Interviewer: The target is a putative bacterial 4-hydroxybenzoyl-CoA thioesterase, with this sequence: MPDAAPPTLADFPFASTITTRWKDNDVYGHVNNVEYYSYFDSAINSFLIREGGLEIATGDAIGVCAQSQCRFLASVSFPGDVRCGVRVGRLGTSSVTYELGLFDDAATLVAEGTFTHVFVDRETRRPVPIPAGLREALGRLVG

The starting minibinder is: SSPEHYRLLRLLDRAFFKLQSEGVRRLVILDKNGRVVAVAELSDDGRTLRIYVYDLDFAREDYELYIEVVR

Backbone model:
């Protein structure tokens, strides 16, 4: 699979804009690599809450991270915005794997990642089916 | 987002410091009883960080979590 073009923001059905913060930079002037994961988390949960109807405080099912990975391609720095594109690579009964692209304010791809939620009962932490409303919303991101 | 993911990100901030400052490629995150709750691995080229979570309950209580270096 040589020469596959890198993704662009348009390849993602949903995108979230995240304004970087002073605290995101390390002492060397770049966003600490671990913050890229928080951007993934923010974009995913922004979608689930705003588009999927997730009720964090009252819902019986919660999404917990079972796996994530990030390939770091370029640095980004405060100040400025990053855009985090989200699509669903696999939608299972109780789990969903998102594919993510992080872009700087010049639309350069700075990171690629995956992130897997397993939906669990809030109390027992045993896997449960993805709630129907969330499943419908996530289905719109498959591709 | 879950409290478990937030706790993991905080531990990863600590783990990145250890990985960068000591040249370490793998860290094991343990609970107070020494049980493995998560692993962070840095790829050979240093560009991919992978995180696997083995205990989805670790943040349900305010557990003390520990990081051990694995060579």
């Amino acid at each position: 699979m040589p020469d596959a073009a890198p993704p662009t923001l348009a390849d993602f059905p949903f995108a979230s804009t995240i304004t970087t913060r002073w605290k995101d930079n390390d002492v060397y002037g770049h966003v600490n690599n671990v913050e890229y994961y928080s951007y993934f988390d923010s974009a995913i949960n922004s979608f689930l809450i705003r588009e999927g109807g997730l009720e964090i405080a009252t819902g019986d099912a919660i999404g917990v991270c079972a796996q994530s990975q990030c390939r770091f391609l370029a640095s980004v720095s405060f100040p400025g915005d990053v855009r985090c594109g989200v699509r669903v690579g696999r939608l299972g009964t109780s789990s969903v794997t998102y594919e993510l692209g992080l872009f700087d304010d010049a639309a350069t791809l700075v990171a690629e990642g995956t992130f897997t939620h397993v939906f669990v009962d809030r109390e027992t932490r045993r896997p449960v089916p993805i709630p129907a409303g969330l499943r419908e919303a996530l289905g719109r991101l498959v591709g | 987002s879950s409290p478990e993911h937030y706790r993991l990100l905080r531990l990863l901030d600590r783990a990145f410091f250890k990985l960068q400052s000591e040249g370490v490629r793998r860290l094991v995150i343990l609970d107070k009883n020494g049980r493995v709750v998560a692993v962070a691995e840095l790829s050979d080229d240093g560009r991919t960080l992978r995180i696997y979570v083995y205990d989805l309950d670790f943040a349900r209580e305010d557990y003390e979590l520990y990081i051990e270096v694995v060579r």

Designer: All the structures and outcomes here are computed by a prediction model, not measured, so real binding may differ.

Interviewer: What does R60H do, in a loop of the binder?

Designer: The modelled interface is about as good as before. R60 hydrogen-bonds to the backbone of target E123 but sits near the like charge of target R125. Histidine hydrogen-bonds to R125 instead, while binder D57 loses its salt bridge there. The changes may cancel, and the starting design stays.

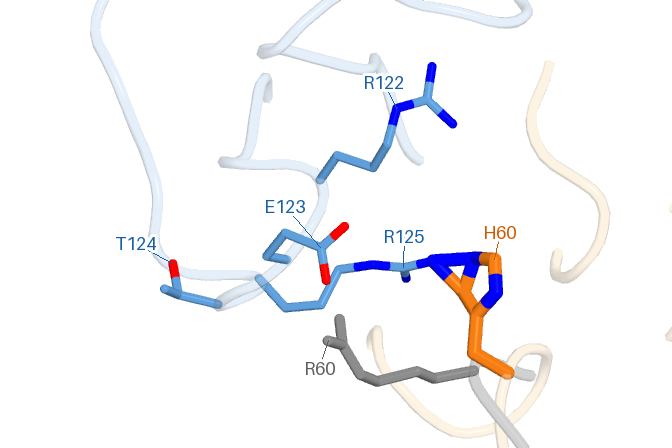
R60H near target E123 and R125, with the old side chain gray, the new one orange and target residues blue. Dashes in these pictures mark polar contacts in a single prediction; the text goes by what most predictions agree on, which may be fewer bonds.

Interviewer: And D45E, in another loop?

Designer: It is level with the start by the score, and is not kept. Neither acidic side chain makes a lasting contact with the target, so the extra length appears to offer nothing.

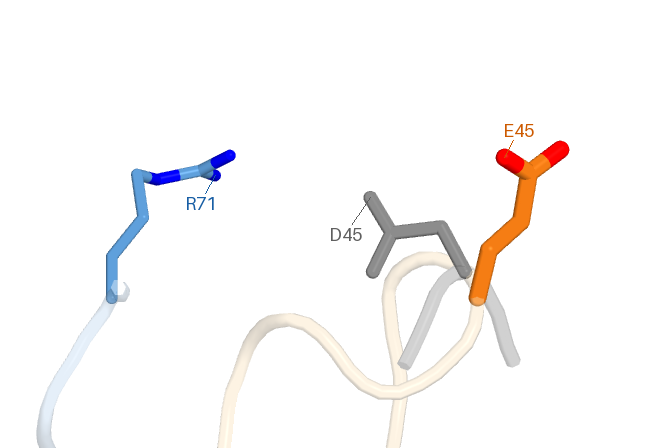
D45E, shown with target R71.

Interviewer: What about D13N, R47H and D57T together?

Designer: No real change in binding is predicted, so the start remains. On the binder's first helix, N13 keeps the contact with target V34 and adds a hydrogen bond to target N32. H47 retains the backbone pairing with target F72 but loses arginine's additional hydrogen bond. T57 still touches target R125, without the salt bridge. Their separate effects are unknown.

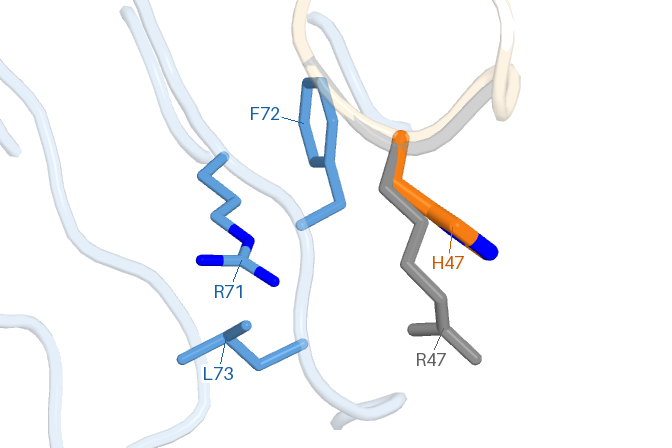
R47H beside target R71, F72 and L73.

Interviewer: How does L9G fare, in the first helix?

Designer: The modelled interface deteriorates, and the substitution is dropped. Leucine rests against Y37 and S38 on a target helix, whereas with glycine the model cannot place the binder reliably. Glycine removes that hydrophobic contact and tends to destabilize helices, and either could be responsible.

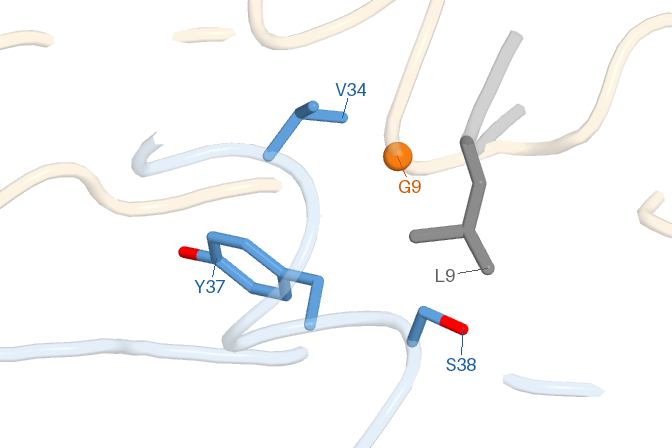
L9G facing target V34, Y37 and S38.

Interviewer: What happens with L49Q, on the binder's third strand?

Designer: Expected affinity is about the same, and we stay with leucine. It lies against target Y37 and F72, while its backbone hydrogen-bonds to target Y37 and C70. Glutamine gives up the packing against Y37 but preserves the rest, which seems to be enough.

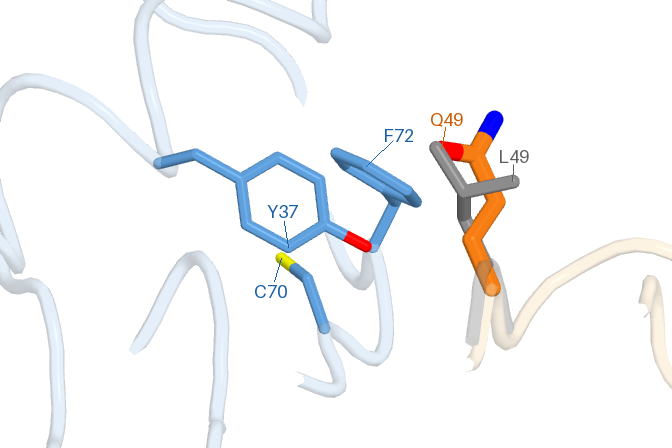
L49Q among target Y37, C70 and F72.

Interviewer: And a positive charge there, with L49K?

Designer: Again the design is comparable by the score and is not adopted. Lysine keeps the same contacts as glutamine, perhaps because both have a hydrocarbon stem to lay against target F72. Elsewhere, binder R10 reaches target V34, and binder E4 loses its salt bridge to target R125.

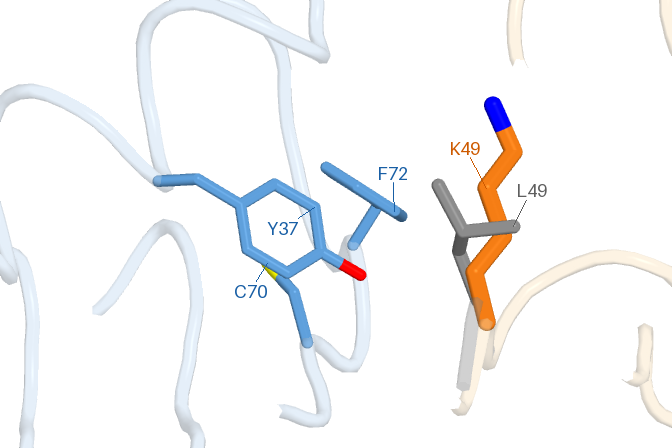
L49K among target Y37, C70 and F72.

Interviewer: What comes of combining F16E, R47E and V53T?

Designer: They are predicted to impair binding severely, and are discarded. Originally, F16 on the first helix touches target N33, R47 hydrogen-bonds to target F72, and V53 on the third strand pairs with target A66. Afterwards there is no dependable placement to examine. Two hydrophobic residues become polar and a charge reverses, so I cannot single out a cause.

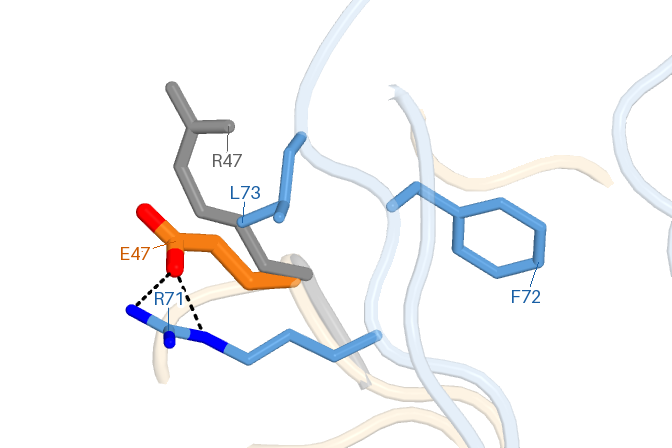
R47E beside target R71, F72 and L73.

Interviewer: What about S1N, at the binder's tip?

Designer: The modelled interface holds roughly steady, so serine stays. It only grazes target D41 and N45, and asparagine only grazes target G63. Binder D57 and R60 lose some contacts around target E123 and R125, with no evident cost.

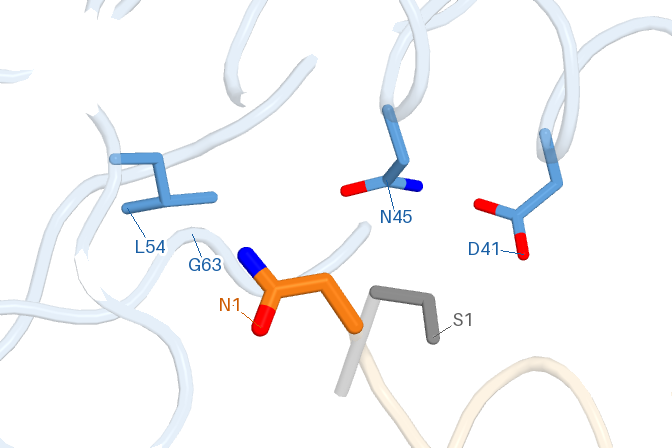
S1N with target D41, N45 and G63.

Interviewer: And E4I, early in the first helix?

Designer: Predicted binding is essentially unchanged, and the start is still the best design so far. Glutamate forms a salt bridge with target R125, which isoleucine merely brushes. That charge pair seems dispensable here, as exposed salt bridges often are.

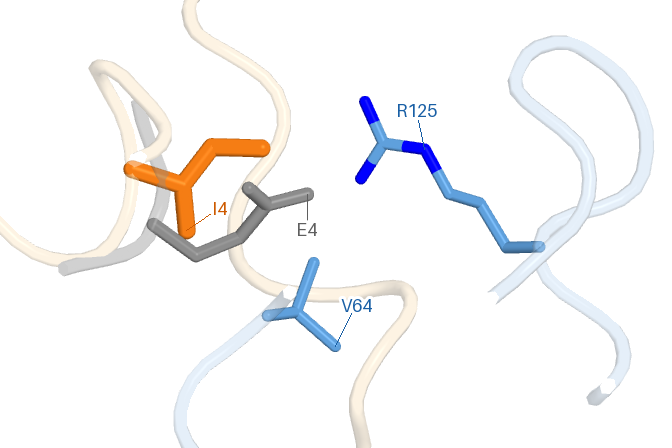
E4I near target V64 and R125.

Interviewer: How do R47G, R50L and D57A do together?

Designer: This design is inferior by the score and is set aside. It removes side chains that hydrogen-bond to target F72 and Q69 and form a salt bridge with target R125, respectively. The binder's position becomes uncertain. Losing several polar contacts at once may be too much, though no single loss can be blamed.

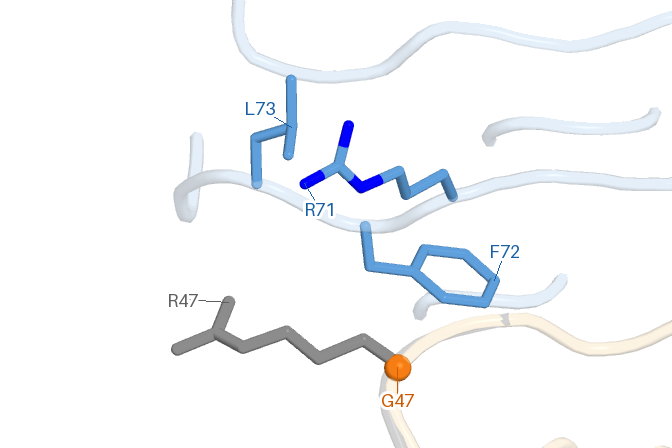
R47G beside target R71, F72 and L73.

Interviewer: What does I51F do, on the third strand?

Designer: It is expected to enhance affinity, and gives the best design so far. Phenylalanine keeps the backbone pairing with target S68, although isoleucine's contact with target Y37 disappears. Binder L8 takes over from H5 against target C65 and F115, and H5 now hydrogen-bonds to target D41. The larger ring may help indirectly by reseating the helix.

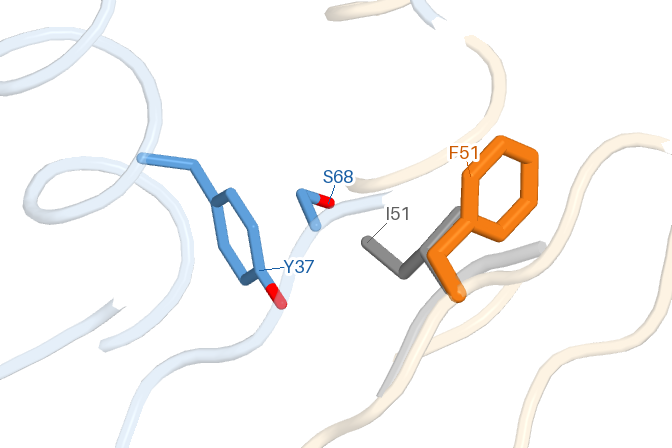
I51F near target Y37 and S68.

Interviewer: With F51 in place, what about L49F?

Designer: The modelled interface improves, so F49 is carried forward too. The partners are the same as for leucine: target Y37 and F72 for the side chain, Y37 and C70 for the backbone. The contacts alone do not explain the gain, but a flat ring may fit the two aromatic neighbors more closely.

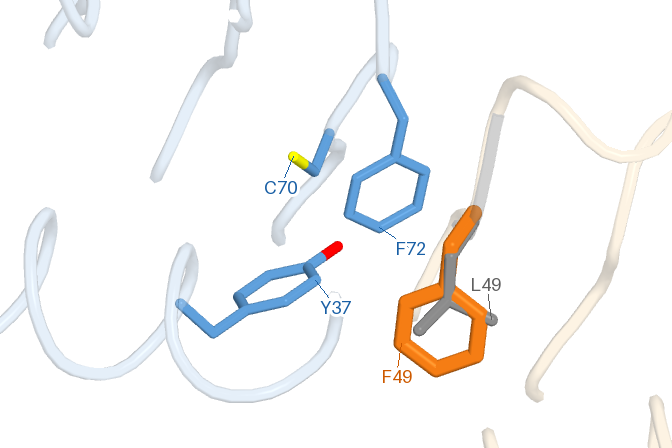
L49F among target Y37, C70 and F72.

Interviewer: And F16A on that design?

Designer: That is predicted to impair binding, so phenylalanine stays. F16 now touches both N33 and F72 of the target, and alanine holds no persistent contact. It is probably too short to span the gap.

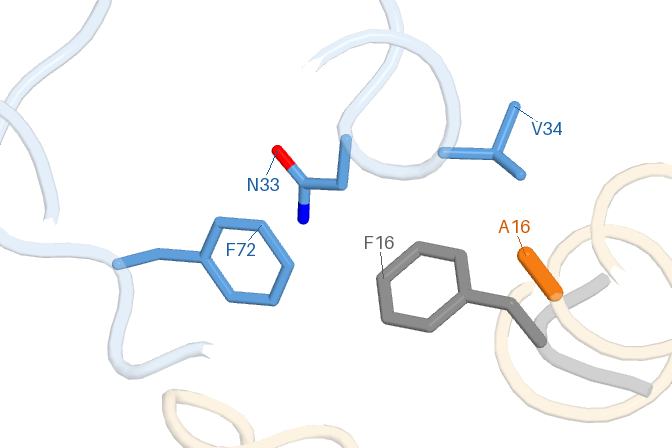
F16A facing target N33, V34 and F72.

Interviewer: What happens with F49M?

Designer: It is inferior by the score to the best design so far, and F49 remains. Methionine keeps the backbone bonds and the contact with target Y37, but loses target F72. The binder shifts, breaking its E4 salt bridge to target R125 and its H5 hydrogen bond to target D41. Every other residue tried here touches F72, so that contact may help hold the binder in position.

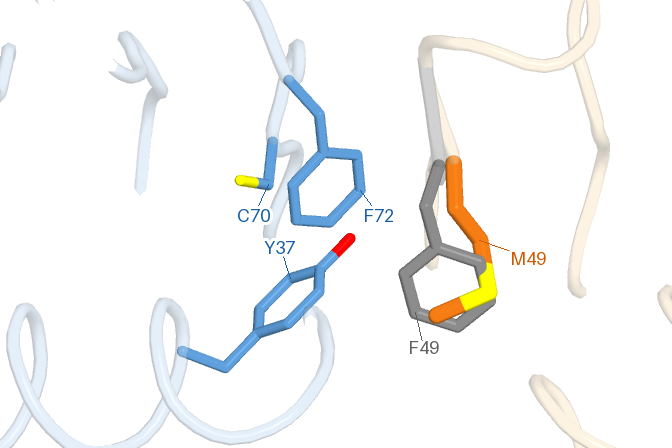
F49M among target Y37, C70 and F72.

Interviewer: What about F16M, R50L and F51Q as a set?

Designer: The set is expected to reduce affinity and is not kept. M16 loses the ring's contacts with target N33 and F72. L50 leaves target Q69 for Y37, and Q51 loses the backbone pairing with target S68. The binder moves, and the strand seems to slip out of alignment, but any of the substitutions could contribute.

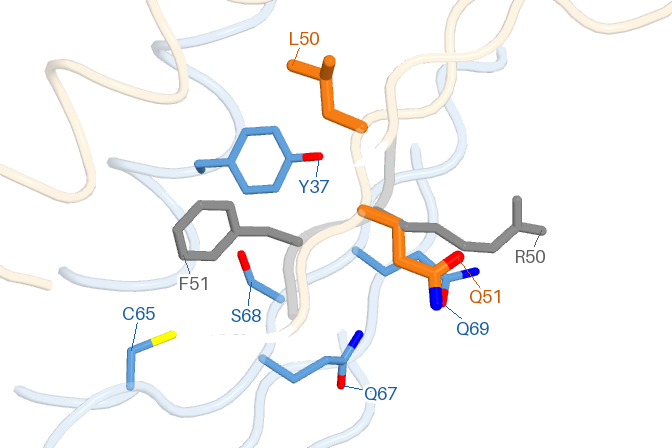
R50L and F51Q with target Y37, Q67, S68 and Q69.

Interviewer: How does F17S turn out, on the first helix?

Designer: It is superior by the score and becomes the best design so far. Neither residue has a stable contact with the target, so the contacts offer no explanation. Removing an unused hydrophobic ring might suit the binder itself, but that is a guess.

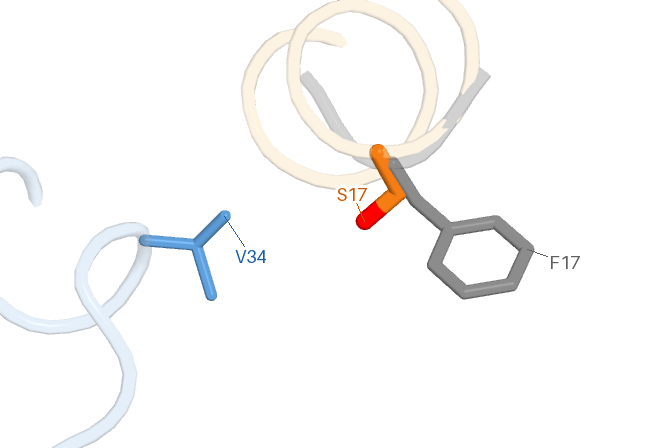
F17S, shown with target V34.

Interviewer: And V53F, further along the third strand?

Designer: The modelled interface deteriorates sharply, so valine stays. Like valine, phenylalanine touches target C65 and A66 and pairs with the A66 backbone. However, the binder is displaced: its L8 leaves target C65, H5 loses the hydrogen bond to target D41, and E4 loses the salt bridge to target R125. Despite new helix contacts elsewhere, the ring appears too bulky for this spot.

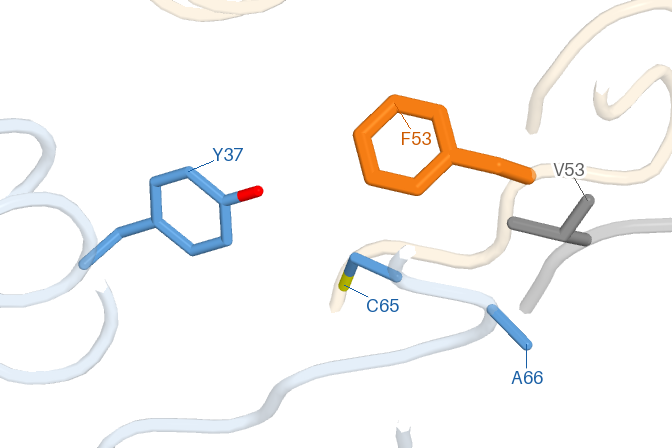
V53F near target Y37, C65 and A66.

Interviewer: What do H5S, F49H and D57N do together?

Designer: They are predicted to improve binding, and all are kept. S5 preserves the hydrogen bond to target D41 with a smaller side chain. H49 keeps a ring against target Y37 and F72, along with the backbone pairing to C70. N57 touches target R125 without a salt bridge. Binder T48 gains contact with target R71, while binder F16 leaves target N33 and F72. No substitution can be credited alone.

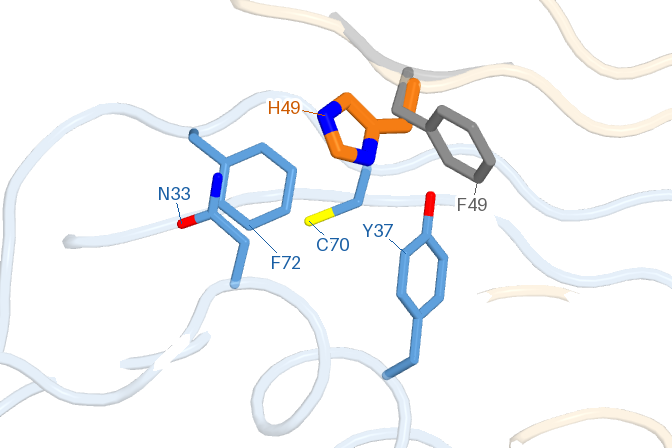
F49H among target N33, Y37, C70 and F72.

Interviewer: Which design is best overall?

Designer: This last one, which is far superior to the start by the score and has a confidently predicted interface. It carries H5S, F17S, L49H, I51F and D57N: SSPESYRLLRLLDRAFSKLQSEGVRRLVILDKNGRVVAVAELSDDGRTHRFYVYDLNFAREDYELYIEVVR

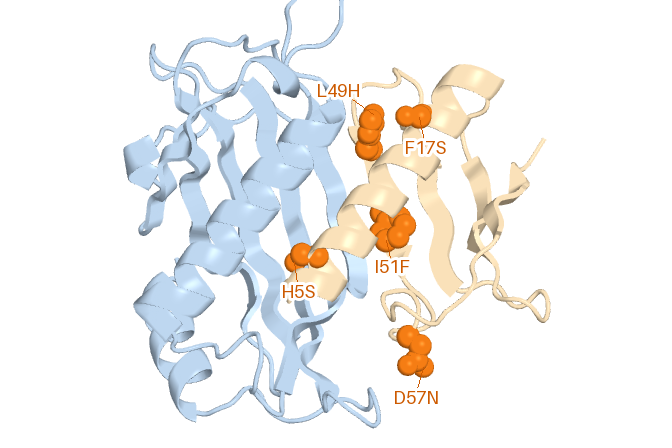
The final complex, with the target pale blue, the binder pale orange and side chains that differ from the start as orange spheres.

Interviewer: So what does this target want from a binder?

Designer: The predictions favor backbone pairing along the target's strand, with binder positions 47, 49, 51 and 53 meeting target F72, C70, S68 and A66. They favor a ring at 49, phenylalanine or, in the final combination, histidine, along with phenylalanine at 51 and compact valine at 53. Binder R50 hydrogen-bonds to target Q69, though it is never changed alone.

On the binder's helix, they favor hydrophobic side chains: L8 against target C65 and F115, and L9, L12 and F16 around target Y37. Position 5 supplies a hydrogen bond to target D41, and serine is preferred to phenylalanine at 17.

Individual salt bridges to target R125 appear optional. The changes to avoid, by these predictions, are glycine at 9, alanine at 16, methionine in place of the ring at 49 and, especially, a bulky ring at 53.